# Side-chain substitutions in a minibinder against a histidine triad protein

The starting design is a 68-residue minibinder that lays its β-sheet against a helix and a strand of its target, a cell-cycle regulation histidine triad protein from Bacillota.

Target sequence: MQDCVFCHVELEPKQRIVLENEHCMFLQLDTQEIPGAGVLVTKAHRESVFDLTPEEWNAVQPLLLQVKAYMEEAYRPDGYNIGWNCGAVGGQTLSHAHLHVLPRYADEFYAGKGIRHLYRSPENRRASASSGEQPE

Starting design: NRIRMTESEVRAYGQREGERIKRENAEKYRGARIKVVIAGDYAYAFFIYPNGRRWAELVIENLELVRQ

The two are predicted to dock like this:
């Protein structure tokens, strides 16, 4: 994709390739609010994780282990969230599949809050589903 | 089937194995320096290129890291 910053890493000058294997690479920005945060992406342009080939999917797991090894050495995080955002409603803003790797630290304001924290908040109810179907 | 090694033994072995891999694949690893990275049951030879990219090769699995 001509304008995709994951197909053409150089289009974002602050972005760096940190680790790679045959099908995937791990990217970080030069400056990060959360030390060590990055994305694992396929080298080929796939819109979401559901579009990865089996070979690409099988390349994710070993690279993720290598990313963890790198993270432990460089940042010594206390935990991780990892996740794919799929589709605009799921928070995907770039249409090239990317696995967020988010190191977590015990001194965070939100330490102990996981991926479901916002999802489960009272404010996140559906307009239709929150009323449910009315029993008679 | 655990492989019992001290950290110094792992680093020495990983360095030698990384150098062998680089010699056998000289074009792929041209310009890369080798750093041994230990993580859990694994040790890797990280090949770090001048531009900061890394490629990792698994050099030990089933590692039990032991004190000297």
């Amino acid at each position: 994709m001509q304008d995709c910053v994951f197909c053409h890493v150089e289009l974002e000058p602050k972005q760096r390739i940190v680790l790679e294997n045959e099908h995937c690479m791990f990217l970080q920005l030069d400056t990060q609010e959360i030390p060590g945060a990055g994305v694992l992406v396929t080298k080929a342009h796939r819109e979401s994780v559901f579009d990865l080939t089996p070979e690409e999917w099988n390349a994710v797991q070993p690279l993720l282990l290598q990313v963890k090894a790198y993270m432990e050495e460089a940042y010594r995080p206390d935990g991780y969230n990892i996740g794919w955002n799929c589709g605009a409603v799921g928070g995907q803003t770039l249409s090239h599949a990317h696995l967020h790797v988010l190191p977590r630290y015990a001194d965070e304001f939100y330490a102990g809050k996981g991926i479901r924290h916002l999802y489960r908040s009272p404010e996140n109810r559906r307009a239709s589903a929150s009323s449910g179907e009315q029993p008679e | 089937n655990r492989i019992r090694m001290t950290e110094s033994e792992v680093r020495a072995y990983g360095q030698r194995e990384g150098e062998r891999i680089k010699r056998e694949n000289a074009e792929k690893y041209r310009g890369a320096r080798i750093k041994v990275v230990i993580a859990g049951d694994y040790a890797y030879a990280f090949f770090i290129y001048p531009n900061g990219r890394r490629w990792a090769e698994l050099v030990i699995e089933n590692l039990e890291l032991v004190r000297q």

The binder's fourth strand pairs with the target strand, using backbone hydrogen bonds from Arg54 to target Val18 and Glu20. Its second and third strands face the target helix around Gln66, Ala69 and Glu73. All structures and binding effects described here are computed, and none is measured. Each round alters the parent sequence, meaning the best design so far, and is judged against it.

## Round 1: F46V

Binder Phe46 lies on the third strand. What happens when it becomes valine?

Result: The substitution is predicted to diminish binding. The phenyl ring rests against target Leu19, whereas the valine variant cannot be placed reliably on the target. Valine may be too short to fill the same space.

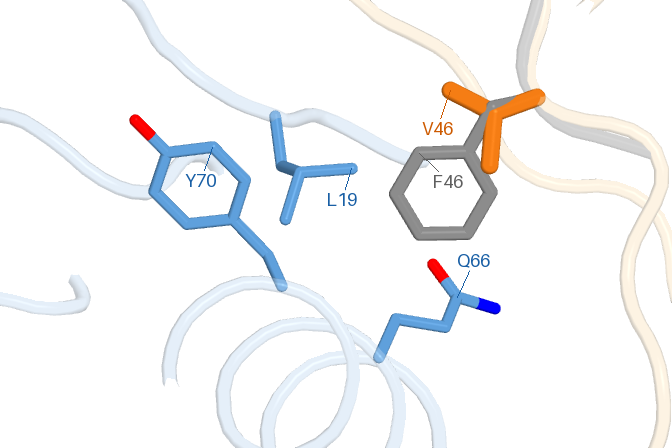
F46V overlaid on the parent's pose, with the old side chain gray, the new one orange, and target Leu19, Gln66 and Tyr70 blue. These views use one predicted model apiece and draw its polar contacts as dashes; a bond that most other predictions lack is treated as absent in the text.

## Round 2: K35A

How much does it matter if Lys35, on the binder's second strand, is cut back to alanine?

Result: The change is predicted to be harmless, though it offers no gain, so lysine stays. Its salt bridge to target Glu73 disappears, and alanine makes no lasting contact. The bridge probably contributes little, as is common for charge pairs exposed to water.

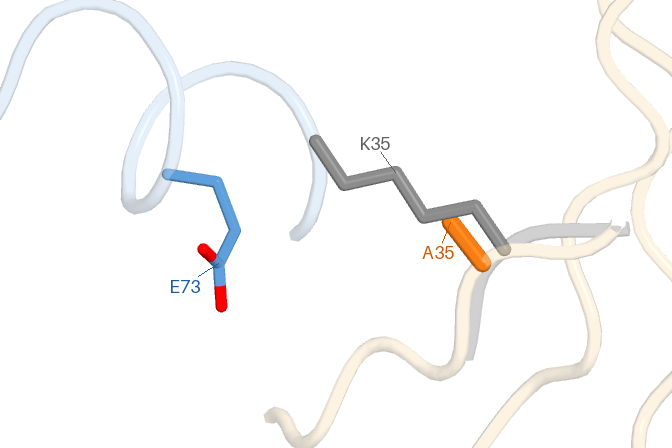
K35A beside target Glu73.

## Round 3: Y44N

Can asparagine stand in for Tyr44 on the binder's third strand?

Result: This is expected to hurt. Tyrosine lies against Gln66 and Ala69 of the target helix, and with asparagine no dependable binding arrangement emerges. A small amide likely cannot cover the helix as a broad ring does.

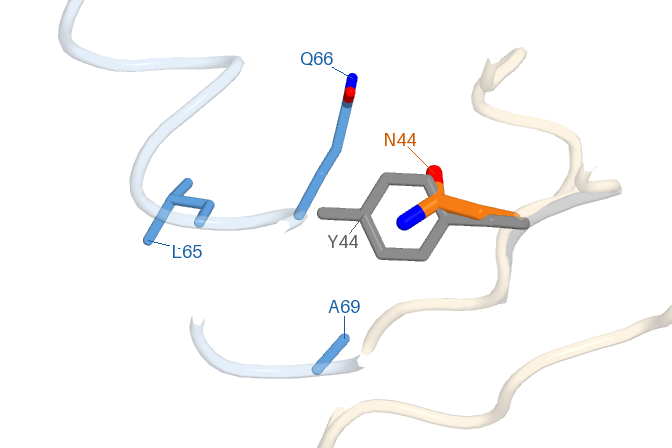
Y44N overlaid on the parent's pose, with target Leu65, Gln66 and Ala69.

## Round 4: R54I

What follows when binder Arg54, on the pairing strand, becomes isoleucine?

Result: R54I is predicted to boost binding greatly, and it joins the parent sequence. Both residues make the backbone hydrogen bonds to target Val18 and Glu20 and lean on target Leu19 and Tyr70. Nearby, binder Phe46 loses touch with Leu19. Since position 54 keeps its partners, the contacts alone do not explain the gain. Plausibly, a nonpolar side chain suits this hydrophobic patch better than a charged one, and isoleucine also favors strand geometry.

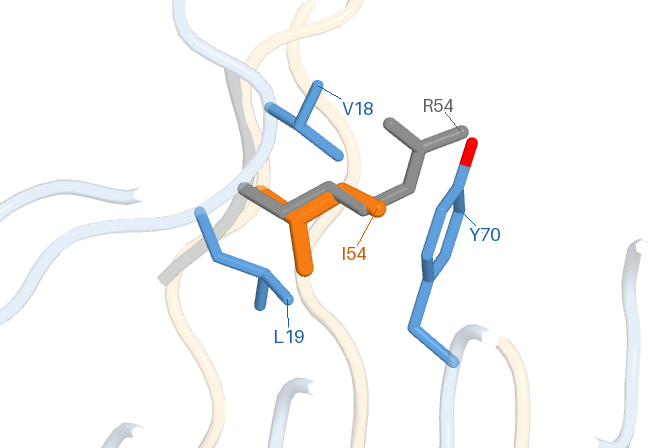
R54I with target Val18, Leu19 and Tyr70.

## Round 5: K35M and W55F

Suppose binder Lys35 becomes methionine while Trp55, on the fourth strand, becomes phenylalanine. How does the complex respond?

Result: The pair is predicted to destabilize the complex severely. Methionine gives up the salt bridge to target Glu73, and binder Val37 also loses contact with that glutamate. The smaller ring at 55 still meets target Glu20 but no longer Asn21. Round 2 makes the lost bridge a less likely cause, but neither substitution is tested alone.

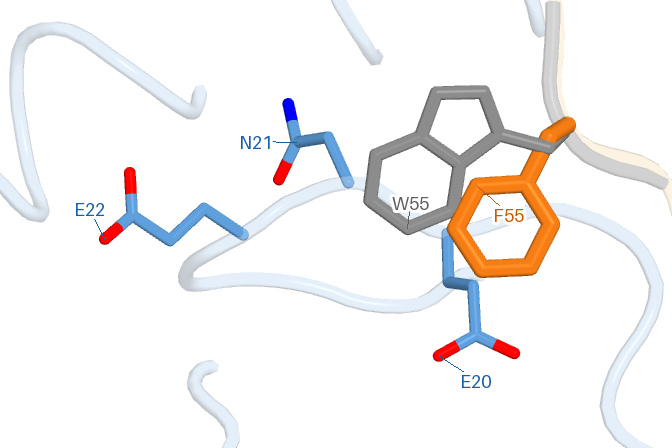
W55F with target Glu20, Asn21 and Glu22.

## Round 6: R11K and Y42E

What about lysine for Arg11 in the binder's first helix, together with glutamate for Tyr42 on its third strand?

Result: Together they are predicted to be harmful. Arg11 only grazes target Glu73, and lysine finds no regular partner. Tyr42 sits against target Leu65, which glutamate scarcely reaches. Meanwhile binder Lys35 settles against Glu73 as binder Val37 loses it. A carboxylate is a poor match for leucine, which may account for part of the loss.

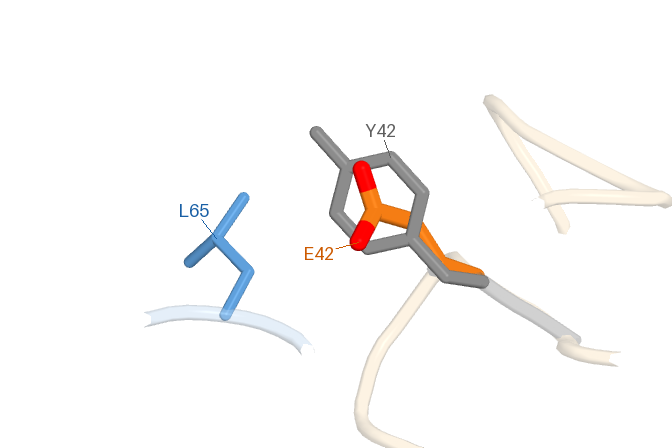
Y42E beside target Leu65.

## Round 7: R53H and I54G

How does the binder's fourth strand fare with histidine at 53 and glycine at 54?

Result: Binding is predicted to diminish sharply. In the parent sequence, Arg53 lies on target Ile17 and forms a salt bridge with target Glu20, while Ile54 covers target Leu19 and Tyr70. The variant has no trustworthy placement. Histidine is shorter and mostly uncharged, and glycine removes a side chain while loosening the backbone, so either could be responsible.

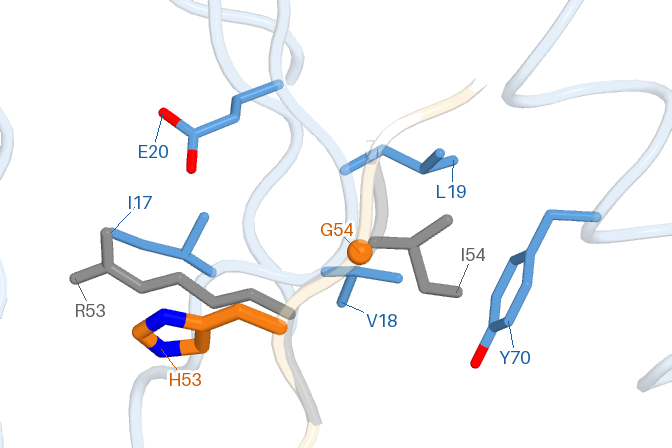
R53H and I54G overlaid on the parent's pose, with target Ile17, Val18, Leu19, Glu20 and Tyr70.

## Round 8: R53E

What if binder Arg53 alone changes, this time to glutamate?

Result: The charge reversal is expected to hurt badly. Arginine's contacts with target Ile17 and Glu20 give way to a complex with no well-defined arrangement. The likely reason is that a negative side chain would face the negative Glu20, turning attraction into repulsion.

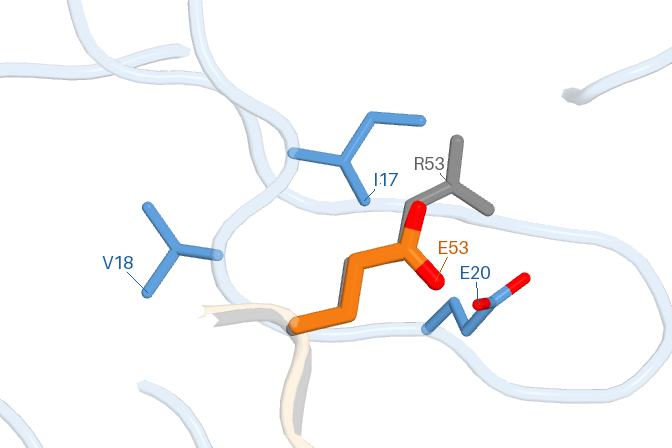
R53E overlaid on the parent's pose, with target Ile17, Val18 and Glu20.

## Round 9: I54V

Valine is isoleucine less one carbon. Does the difference register at binder position 54?

Result: The substitution is predicted to be very harmful. Isoleucine spans target Leu19 and Tyr70, but the valine variant finds no convincing fit. Both residues favor strands, so reach may be what matters, although the contacts cannot explain so large an effect.

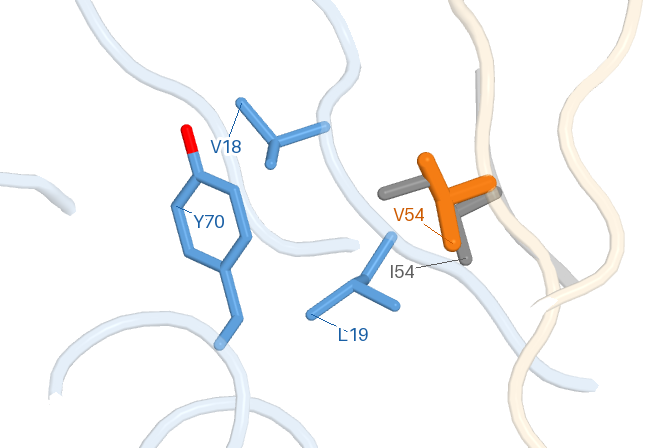
I54V with target Val18, Leu19 and Tyr70.

## Round 10: W55R

What comes of trading the aromatic ring of binder Trp55 for arginine?

Result: W55R is predicted to stabilize the complex and is carried forward. Tryptophan touches target Glu20 and Asn21. Arginine lets go of Asn21 but stays against Glu20 and adds a salt bridge to it. That attraction appears to outweigh the cost of approaching the positive charge of target Lys43.

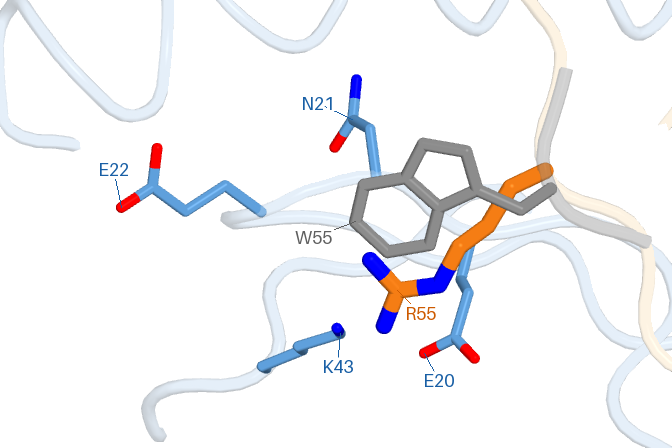
W55R with target Glu20, Asn21, Glu22 and Lys43.

## Round 11: I54T

With Arg55 now in the binder, how does threonine do in place of Ile54?

Result: It is predicted to diminish binding. Threonine keeps the backbone hydrogen bonds to target Val18 and Glu20 and still meets Leu19, but loses target Tyr70. This supports the idea that the site prefers a longer nonpolar side chain. Because the parent sequence has changed since round 9, threonine and valine are not directly compared.

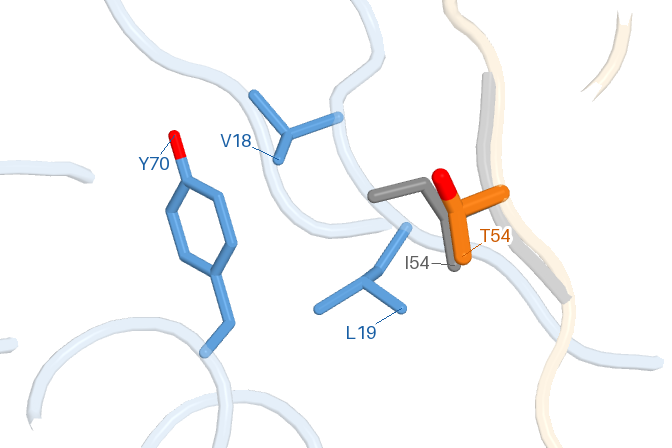
I54T with target Val18, Leu19 and Tyr70.

## Round 12: R55K

Lysine and arginine carry the same charge. Are they interchangeable at binder position 55?

Result: The swap is expected to hurt. Lysine still lies against target Glu20 but lacks arginine's salt bridge, and a contact gained between binder Tyr42 and target Leu65 does not compensate. Arginine's longer reach and forked tip probably engage the carboxylate more easily.

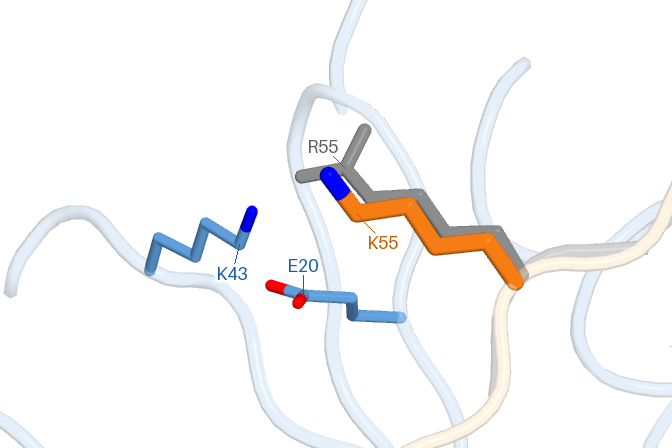
R55K with target Glu20 and Lys43.

## Round 13: A56Q

Further along the binder's fourth strand, what happens when Ala56 becomes glutamine?

Result: This is predicted to destabilize the complex markedly. Alanine's methyl group sits against target Gln66, and the glutamine variant has no reliable docked position. There may be too little room under the target helix for a longer side chain.

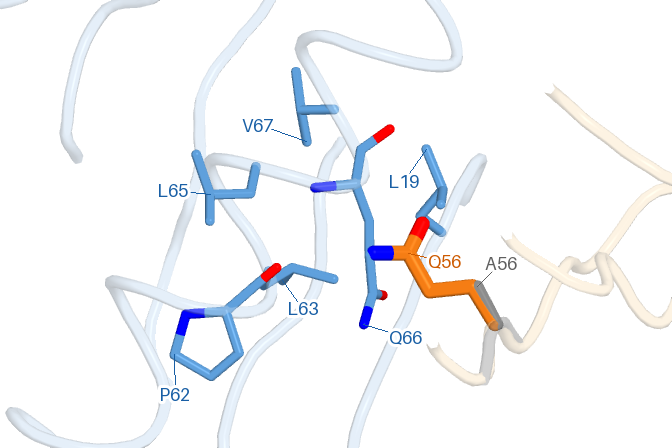
A56Q overlaid on the parent's pose, with target Leu19, Pro62, Leu63, Leu65, Gln66 and Val67.

## Round 14: A39S and G52E

Now binder Ala39, on the second strand, becomes serine, and Gly52, on the fourth, becomes glutamate. Which way does the prediction move?

Result: The pair is predicted to be helpful, and both enter the parent sequence. Serine preserves alanine's contact with target Ala69 and adds a hydrogen bond to target Glu72. Position 52 only brushes target Val18, before and after. The hydrogen bond is an appealing explanation, but replacing glycine could also steady the strand, so neither substitution can claim the credit alone.

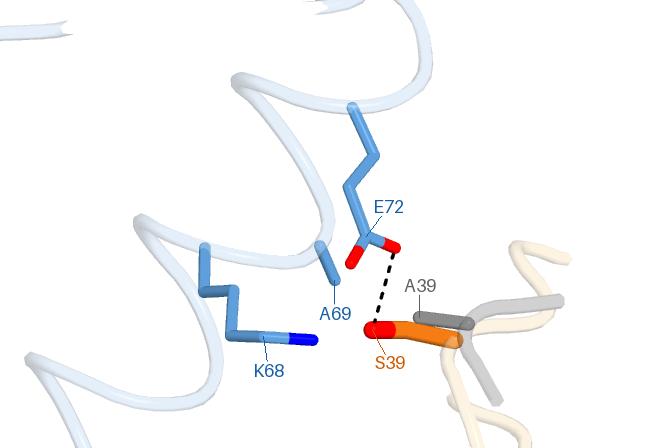
A39S with target Lys68, Ala69 and Glu72.

## Round 15: V37R and S39R

The target helix carries Glu72 and Glu73. What if the facing binder residues, Val37 and Ser39, both become arginine?

Result: The combination is predicted to be highly harmful. Valine nestles against target Ala69 and Glu73, while serine touches Ala69 and bonds to Glu72. With the arginines, the binder's placement becomes uncertain. Their bulk may keep sheet and helix apart despite the complementary charge.

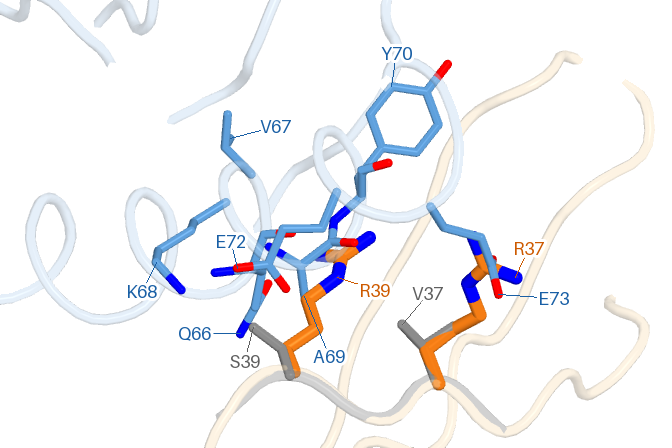
V37R and S39R overlaid on the parent's pose, with target residues including Ala69, Glu72 and Glu73.

## Round 16: K35H and A56L

How does the binder respond to histidine at 35 combined with leucine at 56?

Result: These substitutions are predicted to diminish binding steeply. The parent sequence pairs Lys35 with target Glu73 and Ala56 with target Gln66, whereas the variant yields no credible arrangement. Crowding at 56 would agree with rounds 2 and 13, though this round does not isolate it.

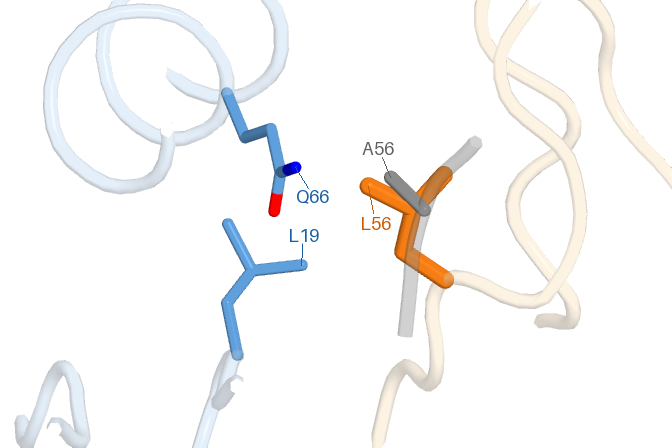
A56L with target Leu19 and Gln66.

## Round 17: S39V and A56H

And what of valine for binder Ser39, with histidine for Ala56?

Result: This pairing is expected to hurt a great deal. Valine lacks the hydroxyl that serine offers target Glu72, and histidine brings a ring to where alanine meets target Gln66. The variant's position is too uncertain to assign contacts, so lost hydrogen bonding and crowding both remain possible causes.

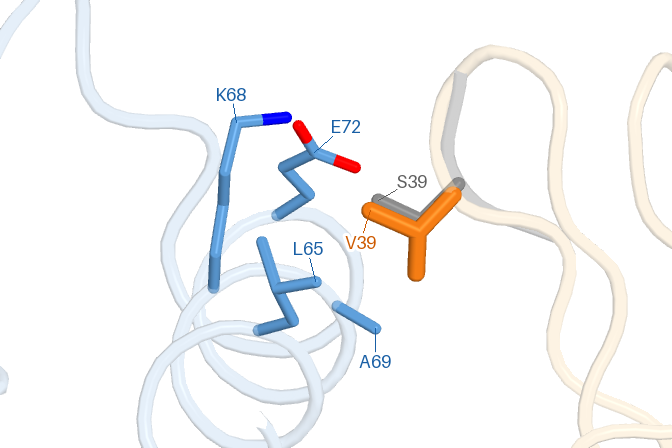
S39V overlaid on the parent's pose, with target Leu65, Lys68, Ala69 and Glu72.

## Round 18: R53E and I54R

What if binder position 53 turns negative while arginine returns at 54?

Result: The two are predicted to destabilize the complex strongly. Arg53's bridge to target Glu20 and Ile54's fit against target Leu19 and Tyr70 are replaced by no clear binding mode. Rounds 4 and 8 disfavor each change separately, and a positive charge one position along apparently offers no rescue, perhaps because neighboring side chains on a strand point opposite ways.

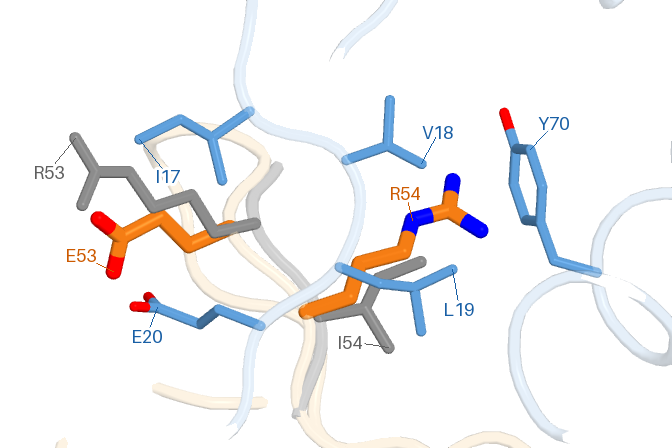
R53E and I54R overlaid on the parent's pose, with target Ile17, Val18, Leu19, Glu20 and Tyr70.

## Round 19: F46W

What does the larger ring of tryptophan do in place of binder Phe46?

Result: It is predicted to diminish binding substantially. Phenylalanine now rests on target Ala69 and Tyr70. Tryptophan keeps both and also reaches target Glu73, but binder Val37 loses its contact with Ala69. The larger ring may disturb its neighbor's fit, so an added contact need not mean a better interface.

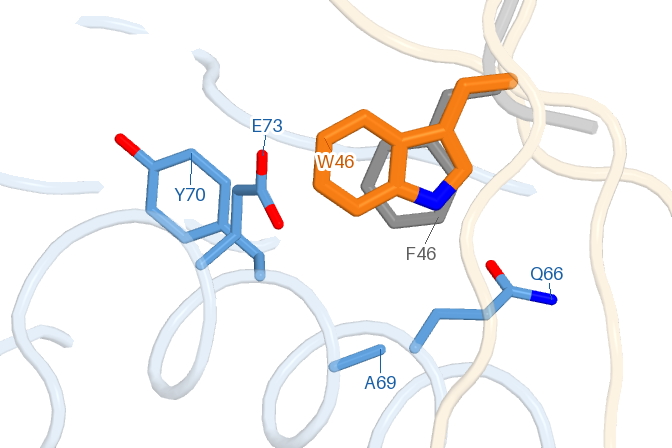
F46W with target Gln66, Ala69, Tyr70 and Glu73.

## The design with A39S, G52E, R54I and W55R

The best design overall is the parent sequence established in round 14. It is predicted to bind far better than the starting design, and its interface is modelled with confidence.

Final sequence: NRIRMTESEVRAYGQREGERIKRENAEKYRGARIKVVISGDYAYAFFIYPNERIRAELVIENLELVRQ

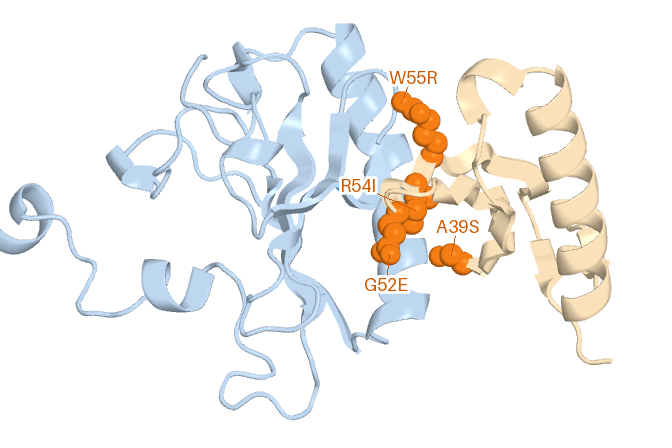
The whole final complex, with the target pale blue, the binder pale orange, and the A39S, G52E, R54I and W55R side chains as orange spheres.

## What does this target want from a binder?

Along the target strand, the predictions favor backbone pairing with Val18 and Glu20, supported by binder positions 53 to 55. Isoleucine is the best residue tried at 54, where it meets target Leu19 and Tyr70. Arginines on either side form salt bridges with target Glu20.

Against the target helix, they favor close-fitting binder residues: valine at 37, alanine at 56, and aromatic rings at 44, 46 and possibly 42. Serine at 39, which bonds to target Glu72, is favored in combination with binder Glu52. The salt bridge from binder Lys35 appears dispensable.

The predictions argue against a negative charge at binder position 53, a shorter or charged side chain at 54, lysine at 55, and added bulk at 56 or at 37 and 39 together. At 46 both valine and tryptophan fall short of phenylalanine, which suggests that side chains facing this helix must match the available space as well as its chemistry.